# A Seminar on One Protein Face: Mutating a Minibinder Against a SnoaL-like Domain

Let us start with a tryptophan. It sits on a strand of our target, a SnoaL-like domain-containing protein from Betaproteobacteria, and it offers a broad aromatic surface to anything that docks there. Around it are greasy valines and an isoleucine, but also histidines, an aspartate and glutamates. A binder has to satisfy both kinds of neighbor.

Every structure and every binding effect I describe is computed; none has been measured in a laboratory.

The target sequence: MTISQAGADNWLRNYGKAWEEAAPQRAGELFTEDCRYYETPFSEPEIGRDGVAKYWQAVPDSQSDVVFQHMVLAVQGQTVIAHWSASFTRLPSGNHVRLDGVFVLEFTDAGLCSSLREWWHREETPPK

The starting binder, 63 residues long: MSEPYQRALRTFRNTTDKELIWAAAVYADDLYMRERYPGYWERFPGGDEELAEAEAAYNRLAQ

In silico complex, binder last:
């Protein structure tokens, strides 16, 4: 089964909405119950929907004014490469954060993500 | 988009090797960034080194 480019785009739009609206439980619902979420290539993944939601709790706890953008670069079978970017204000410092990176996503036939791997660059600057 | 970018995406579309998929994705994204955001890497002195490293990793695995 092959995920369509439109399906991948819609999933990423919902991922971005969850981030912009600071909704860790909605982020978790985009994933399978046994998913692997690799925030960096260097650490153990977060496991499952509850692991994703727990990890995402940092969003409402420490981020405001989140903006997320994405672009699907390619689809092969149920695997997707996407570019993404985000910006937000980090709390309590007030620093402005910009992230630019890549996702490699794996999906199930139900349209849920079973594996997310990411790489990103971060720029963080003091408040002006 | 450039030919190296298109080649990386073709590699992605034609392999099940997860290490090659990852290397192709990182390299393709670096190339995408350069084209979409002219001057992005010029603000970060290590940017050319990162692109070269991504290219080398991709080329090593794609052989």
């Amino acid at each position: 089964m092959t995920i369509s480019q439109a399906g991948a785009d819609n999933w990423l739009r919902n991922y971005g909405k969850a981030w912009e609206e600071a909704a860790p439980q909605r982020a978790g619902e985009l994933f399978t119950e046994d998913c692997r979420y690799y925030e960096t290539p260097f650490s153990e993944p977060e496991i499952g929907r509850d692991g994703v939601a727990k990890y995402w709790q940092a969003v409402p706890d420490s981020q405001s004014d989140v903006v997320f953008q994405h672009m699907v670069l390619a689809v092969q079978g149920q695997t997707v490469i996407a570019h993404w970017s985000a910006s937000f204000t980090r709390l309590p410092s007030g620093n402005h954060v910009r992230l630019d990176g890549v996702f490699v996503l794996e999906f199930t036939d139900a349209g849920l993500c079973s594996s997310l791997r990411e790489w990103w660059h971060r720029e963080e600057t003091p408040p002006k | 988009m450039s030919e190296p970018y298109q080649r990386a995406l073709r590699t992605f579309r034609n392999t099940t090797d997860k290490e090659l998929i990852w290397a192709a994705a990182v390299y393709a994204d670096d190339l995408y960034m350069r084209e979409r955001y002219p001057g992005y890497w010029e603000r970060f002195p290590g940017g050319d080194e990162e692109l070269a490293e991504a290219e080398a990793a991709y080329n090593r695995l794609a052989q």

That tryptophan is the target's Trp119, and the binder's Trp22, on helix 2, packs against it. On helix 1, the binder's Phe12 covers a patch running from the target's Ala74 to Ile81. On helix 4, the binder's Glu50 hydrogen-bonds to the target's His121. This is our first parent sequence. Each mutant is compared with the parent of its moment, and replaces it only if predicted to bind better.

## Arginine in place of Phe12, arginine in place of Lys18, glycine in place of Ala25

By the model's reckoning, this triple mutant is a far weaker binder than the parent sequence, which stays. In the parent, Phe12 packs on the target's Ala74, Val75 and Ile81, Lys18 forms a salt bridge with Glu106, and Ala25 touches Ile81. The mutant gets no reliable placement, so its new contacts can't be read. Putting a charge into the greasy patch at 12 probably hurts, but the three mutations can't be separated.

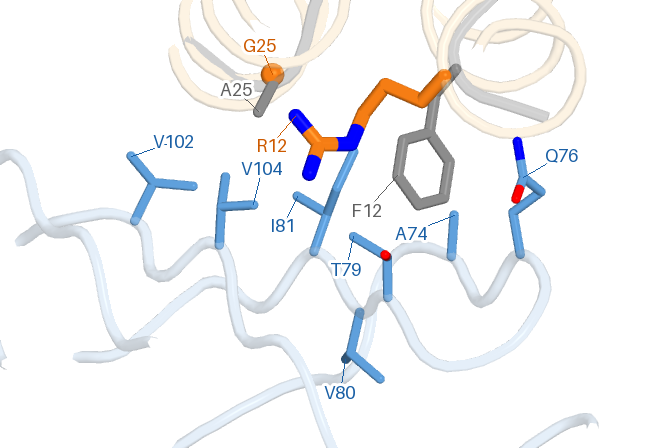
Arginine in place of Phe12 and glycine in place of Ala25, near the target's Ala74, Ile81 and Val104, with the old side chains gray, the new ones orange and the target's residues blue. Here and below, any dashes link polar atoms that lie close in one sampled model; the text counts only contacts that most of the models share.

## Isoleucine in place of Leu9, glutamine in place of Arg13, valine in place of Asp29

Swapped into the parent sequence together, these mutations are predicted to impair binding, and none is kept. The binder shifts on the target. Asp29, on helix 2, loses its hydrogen bond to His83, and Val29 packs on Val102, Val104 and Trp119 instead. On helix 1, Ile9 and Gln13 make only faint contact. Lys18 also loses its salt bridge with Glu106. The lost polar contacts may outweigh the new greasy ones, though no single mutation can be blamed.

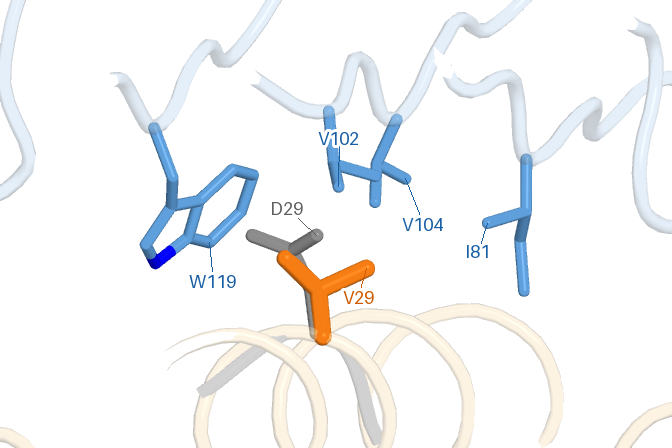
Valine in place of Asp29, with the target's Ile81, Val102, Val104 and Trp119.

## Lysine in place of Ala25

Carrying lysine in place of Ala25, the binder is predicted to form a much weaker interaction with the target than the parent sequence does, so alanine stays. Ala25 sits on helix 2 and packs on the target's Ile81. The model finds no trustworthy pose for the mutant. A likely reason is that a long, charged side chain is a poor swap for a small one against a nonpolar neighbor.

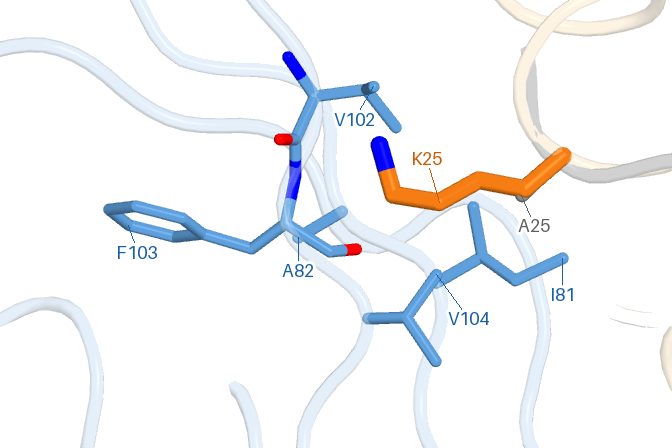
Lysine in place of Ala25, with the target's Ile81, Val102 and Val104 among the residues drawn.

## Tyrosine in place of Phe12

Think of tyrosine in place of Phe12 as a large predicted downgrade to binding; the parent sequence is unchanged. Phe12 lies on the patch formed by the target's Ala74, Val75, Gln76, Thr79, Val80 and Ile81. Tyrosine keeps the ring and adds only a hydroxyl, yet the model can no longer place the binder with confidence. Perhaps that polar group is unwelcome in a mostly greasy spot.

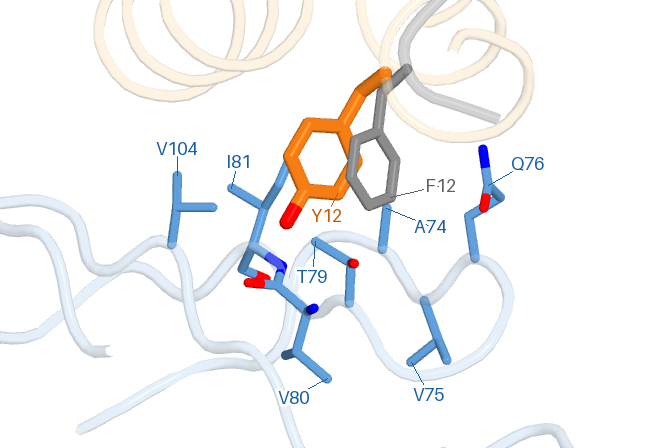
Tyrosine in place of Phe12, with the target's Ala74, Val75, Val80 and Ile81 among the residues drawn.

## Glutamate in place of Phe12

Under glutamate in place of Phe12, predicted affinity for the target goes down sharply, and phenylalanine remains in the parent sequence. The position is the same, facing Ala74, Val80 and Ile81 of the target, and again the mutant has no dependable pose to inspect. The plain inference is that a negative charge makes a poor partner for these nonpolar side chains.

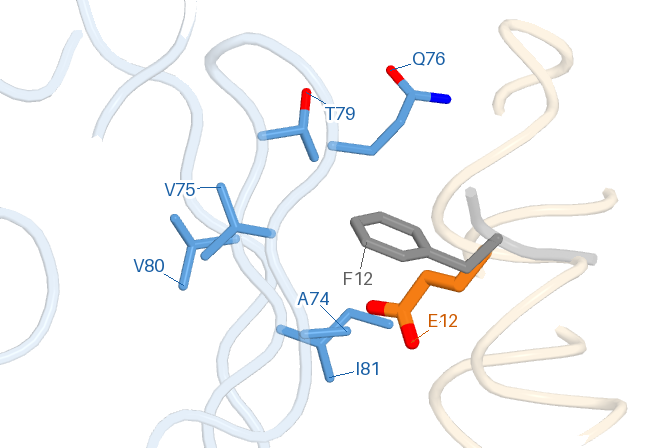
Glutamate in place of Phe12, with the target's Ala74, Val75, Val80 and Ile81 among the residues drawn.

## Lysine in place of Phe44

By the model's reckoning, the mutant with lysine in place of Phe44 is a far stronger binder than the parent sequence, and it becomes the new parent. Position 44 is in a loop. Phe44 packs on the target's Glu123; Lys44 packs on His121 instead. Elsewhere, Phe12 reaches Leu73 but gives up Val75 and Gln76, and the side chain of Arg13 hydrogen-bonds to the backbone of Leu73. Lysine's slimmer, flexible chain may suit this edge better than a bulky ring, but the contacts don't fully explain so large a gain.

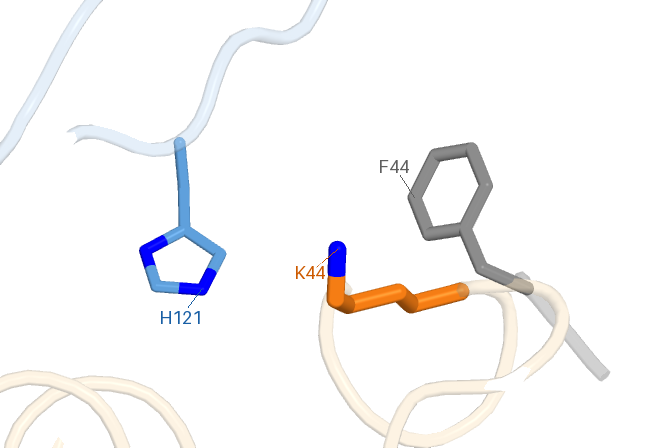
Lysine in place of Phe44, with the target's His121.

## Arginine in place of Met33

Swapped into the new parent sequence, arginine in place of Met33 is predicted to impair binding badly, and methionine stays. Met33, on helix 2, packs on the target's Asp100 and His121. The mutant has no reliable pose. Arginine's charge might have been expected to suit Asp100, so charge alone doesn't account for the loss; its greater size may be the trouble.

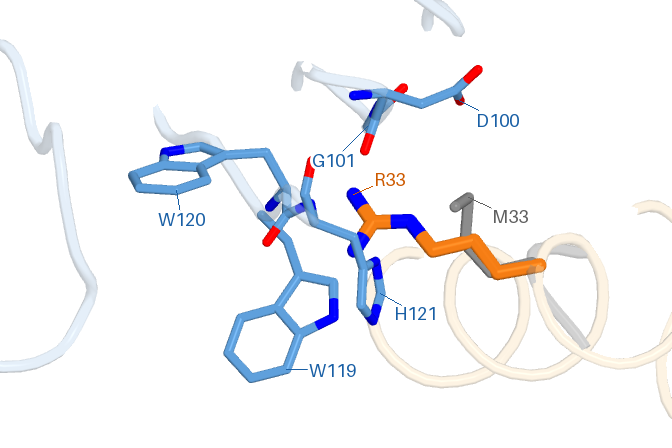
Arginine in place of Met33, with the target's Asp100, Trp119 and His121 among the residues drawn.

## Valine in place of Phe12

Carrying valine in place of Phe12, the binder is predicted to form a stronger interaction with the target than the parent sequence does, and the mutation is carried forward. Phe12 now packs on Leu73, Ala74 and Ile81; Val12 keeps Ala74 and Ile81. Leu9 takes up contact with Leu73, and Trp22 gains Pro41. Valine is smaller but still nonpolar, which probably lets it suit the patch while its neighbors settle in.

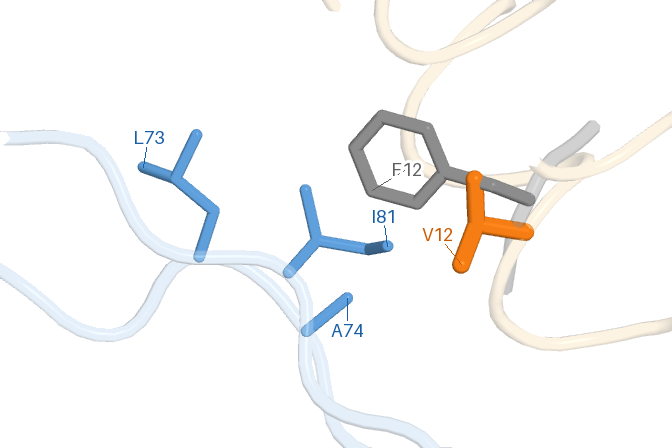
Valine in place of Phe12, with the target's Leu73, Ala74 and Ile81.

## Arginine in place of Lys44

Think of arginine in place of Lys44 as a predicted downgrade to binding; lysine stays. Both side chains pack on the target's His121, and both are positively charged. The contacts therefore don't explain the result. Arginine's bulkier head group is one possible reason, no more than that.

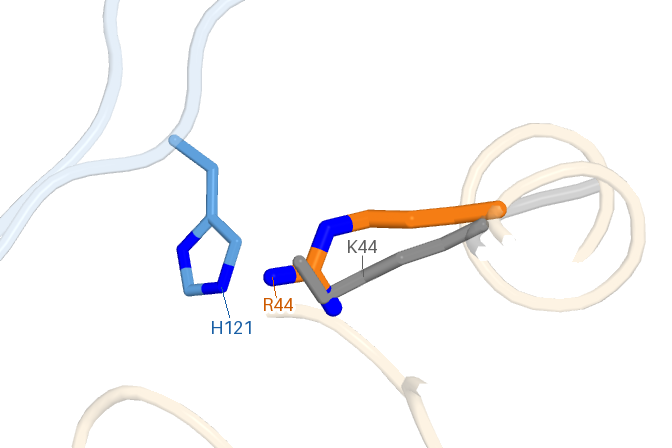
Arginine in place of Lys44, with the target's His121.

## Phenylalanine in place of Lys18

Under phenylalanine in place of Lys18, predicted affinity for the target drops steeply, so the parent sequence holds. Lys18, on helix 2, makes a salt bridge with the target's Glu106 and a hydrogen bond to Thr79. The mutant can't be placed with confidence, but phenylalanine has no charge to offer Glu106, which is the likeliest reason.

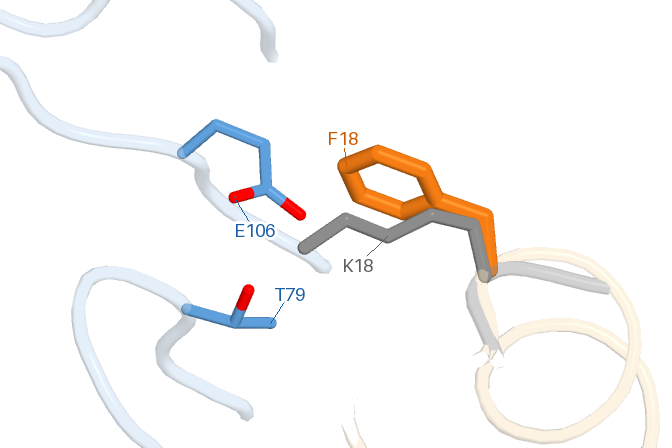
Phenylalanine in place of Lys18, with the target's Thr79 and Glu106.

## Tyrosine in place of Asn14

By the model's reckoning, the mutant with tyrosine in place of Asn14 is about as good a binder as the parent sequence, which is kept. Asn14, on helix 1, has no steady contact with the target, and Tyr14 only grazes Gln76. The position seems to lie at the margin, where a larger ring finds little to hold.

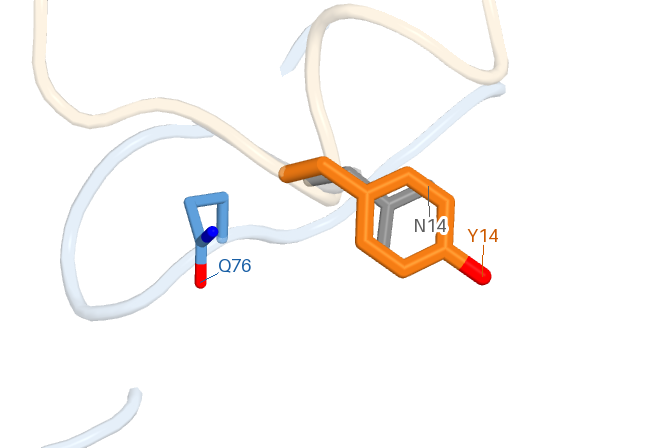
Tyrosine in place of Asn14, with the target's Gln76.

## Tyrosine in place of Val26

Swapped into the parent sequence, tyrosine in place of Val26 is predicted to impair binding severely, and valine stays. Val26, on helix 2, packs on the target's Trp119, the residue we began with. No dependable pose emerges for the mutant. Tyrosine is much larger, and there may simply be no room for it.

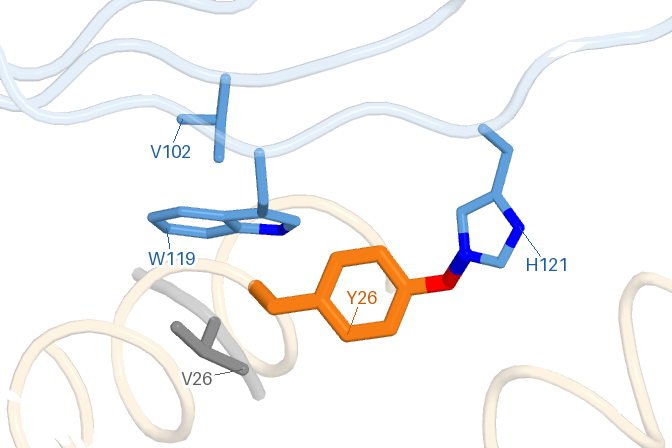
Tyrosine in place of Val26, with the target's Val102, Trp119 and His121.

## Tyrosine in place of Asp29

Carrying tyrosine in place of Asp29, the binder is predicted to form a weaker interaction with the target than the parent sequence does, so aspartate stays. Asp29 packs on Gly101, Val102 and Trp119, with its negative charge close to that of Asp100. Tyr29 removes that clash, hydrogen-bonds to His121 and touches more of the target. Trp22, meanwhile, loses Pro41. On contacts alone one might expect a gain, so they don't explain this result.

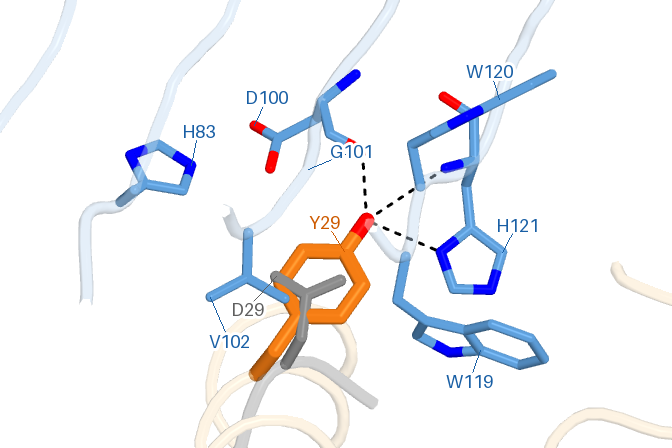
Tyrosine in place of Asp29, with the target's Asp100, Val102, Trp119 and His121 among the residues drawn.

## Threonine in place of Asp30

Think of threonine in place of Asp30 as a roughly neutral mutation for predicted binding; the parent sequence is retained. Asp30, on helix 2, hydrogen-bonds to the target's Trp119, while Thr30 only brushes it. Tyr32 gains a hydrogen bond to His83, and Trp22 loses Pro41. Gains and losses may roughly cancel.

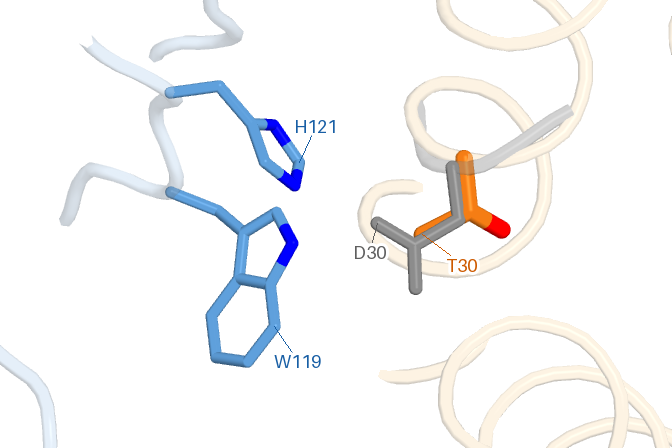
Threonine in place of Asp30, with the target's Trp119 and His121.

## Alanine in place of Glu50

Under alanine in place of Glu50, predicted affinity for the target falls heavily, and glutamate stays. Glu50, on helix 4, packs on Trp119 and hydrogen-bonds to His121. Ala50 has no steady contact with the target. Asp30 and Tyr40 pick up hydrogen bonds to His121, but apparently that isn't enough. Alanine is too short and nonpolar to do glutamate's job.

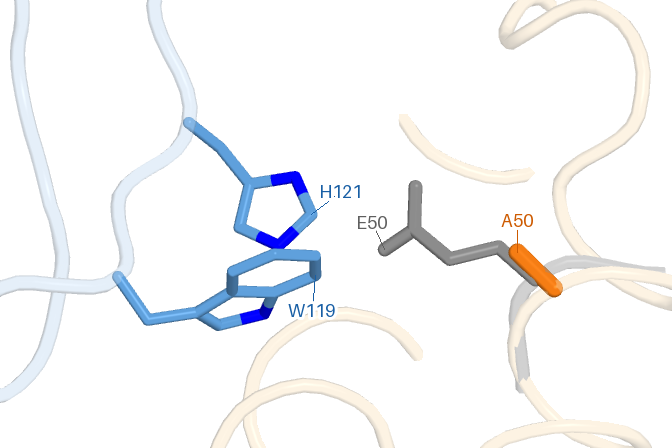
Alanine in place of Glu50, with the target's Trp119 and His121.

## Glutamate in place of Arg13, histidine in place of Asp29, leucine in place of Lys44

By the model's reckoning, this triple mutant is a stronger binder than the parent sequence, and all three mutations are adopted. His29 hydrogen-bonds to Asp100 and to the backbone of Asp100 and Gly101, where Asp29 had set like charges side by side. Glu13 packs on Ala74, and Leu44 only lightly meets His121. Histidine's ability to pair with Asp100 is an attractive explanation, but the credit belongs to the three together.

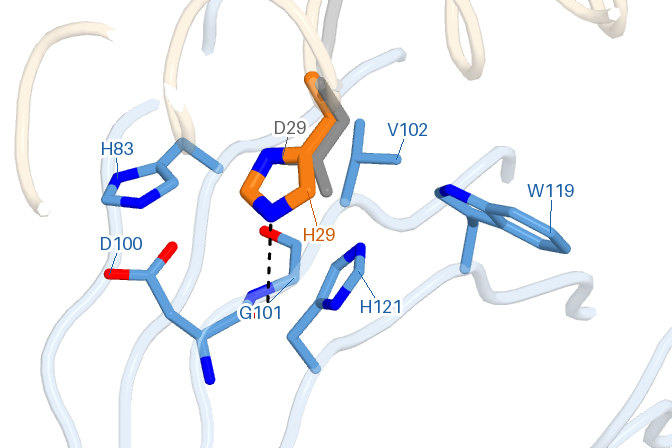
Histidine in place of Asp29, with the target's Asp100, Gly101, Val102 and Trp119 among the residues drawn.

## The best design

That triple mutant is the overall best, predicted to bind far better than the starting design. It differs from the start by valine at 12, glutamate at 13, histidine at 29 and leucine at 44.

The best binder sequence: MSEPYQRALRTVENTTDKELIWAAAVYAHDLYMRERYPGYWERLPGGDEELAEAEAAYNRLAQ

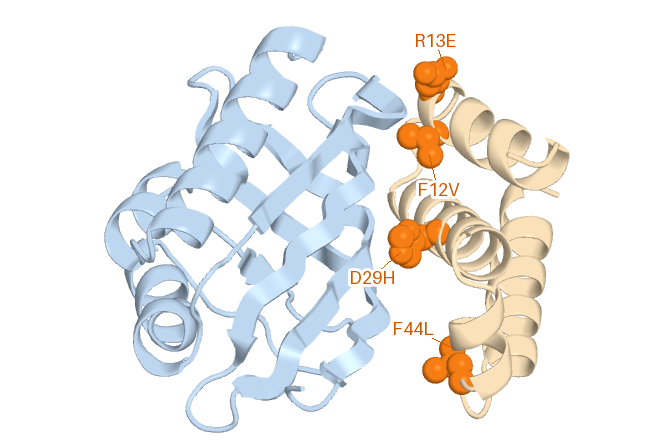
The whole complex, target pale blue and binder pale orange, with the side chains that differ from the start shown as orange spheres.

## What this target wants from a binder

The predictions favor a compact, nonpolar side chain at position 12, against Ala74 and Ile81 of the target. Valine does better than phenylalanine there, while tyrosine and glutamate do badly. Along helix 2, they favor keeping alanine at 25, valine at 26 and methionine at 33; lysine, tyrosine and arginine, respectively, are to be avoided. Trp22 packs on Trp119 throughout the accepted designs, though no mutant tests it.

Around the polar edge, Glu50 looks essential for its contacts with Trp119 and His121. Facing Asp100, histidine at 29 is promising but was tested only in company, and tyrosine shows that more contacts need not mean better predicted binding. Lysine at 18 is favored over phenylalanine, even though its salt bridge is absent from the best design's model.

At 44, lysine is favored over both phenylalanine and arginine; leucine arrived with other mutations, so its own merit is open, as is that of glutamate at 13. Positions 14 and 30 tolerate the changes tried. In short, the predictions favor small greasy side chains against the greasy patch, and well-matched polar ones beside His121 and Asp100.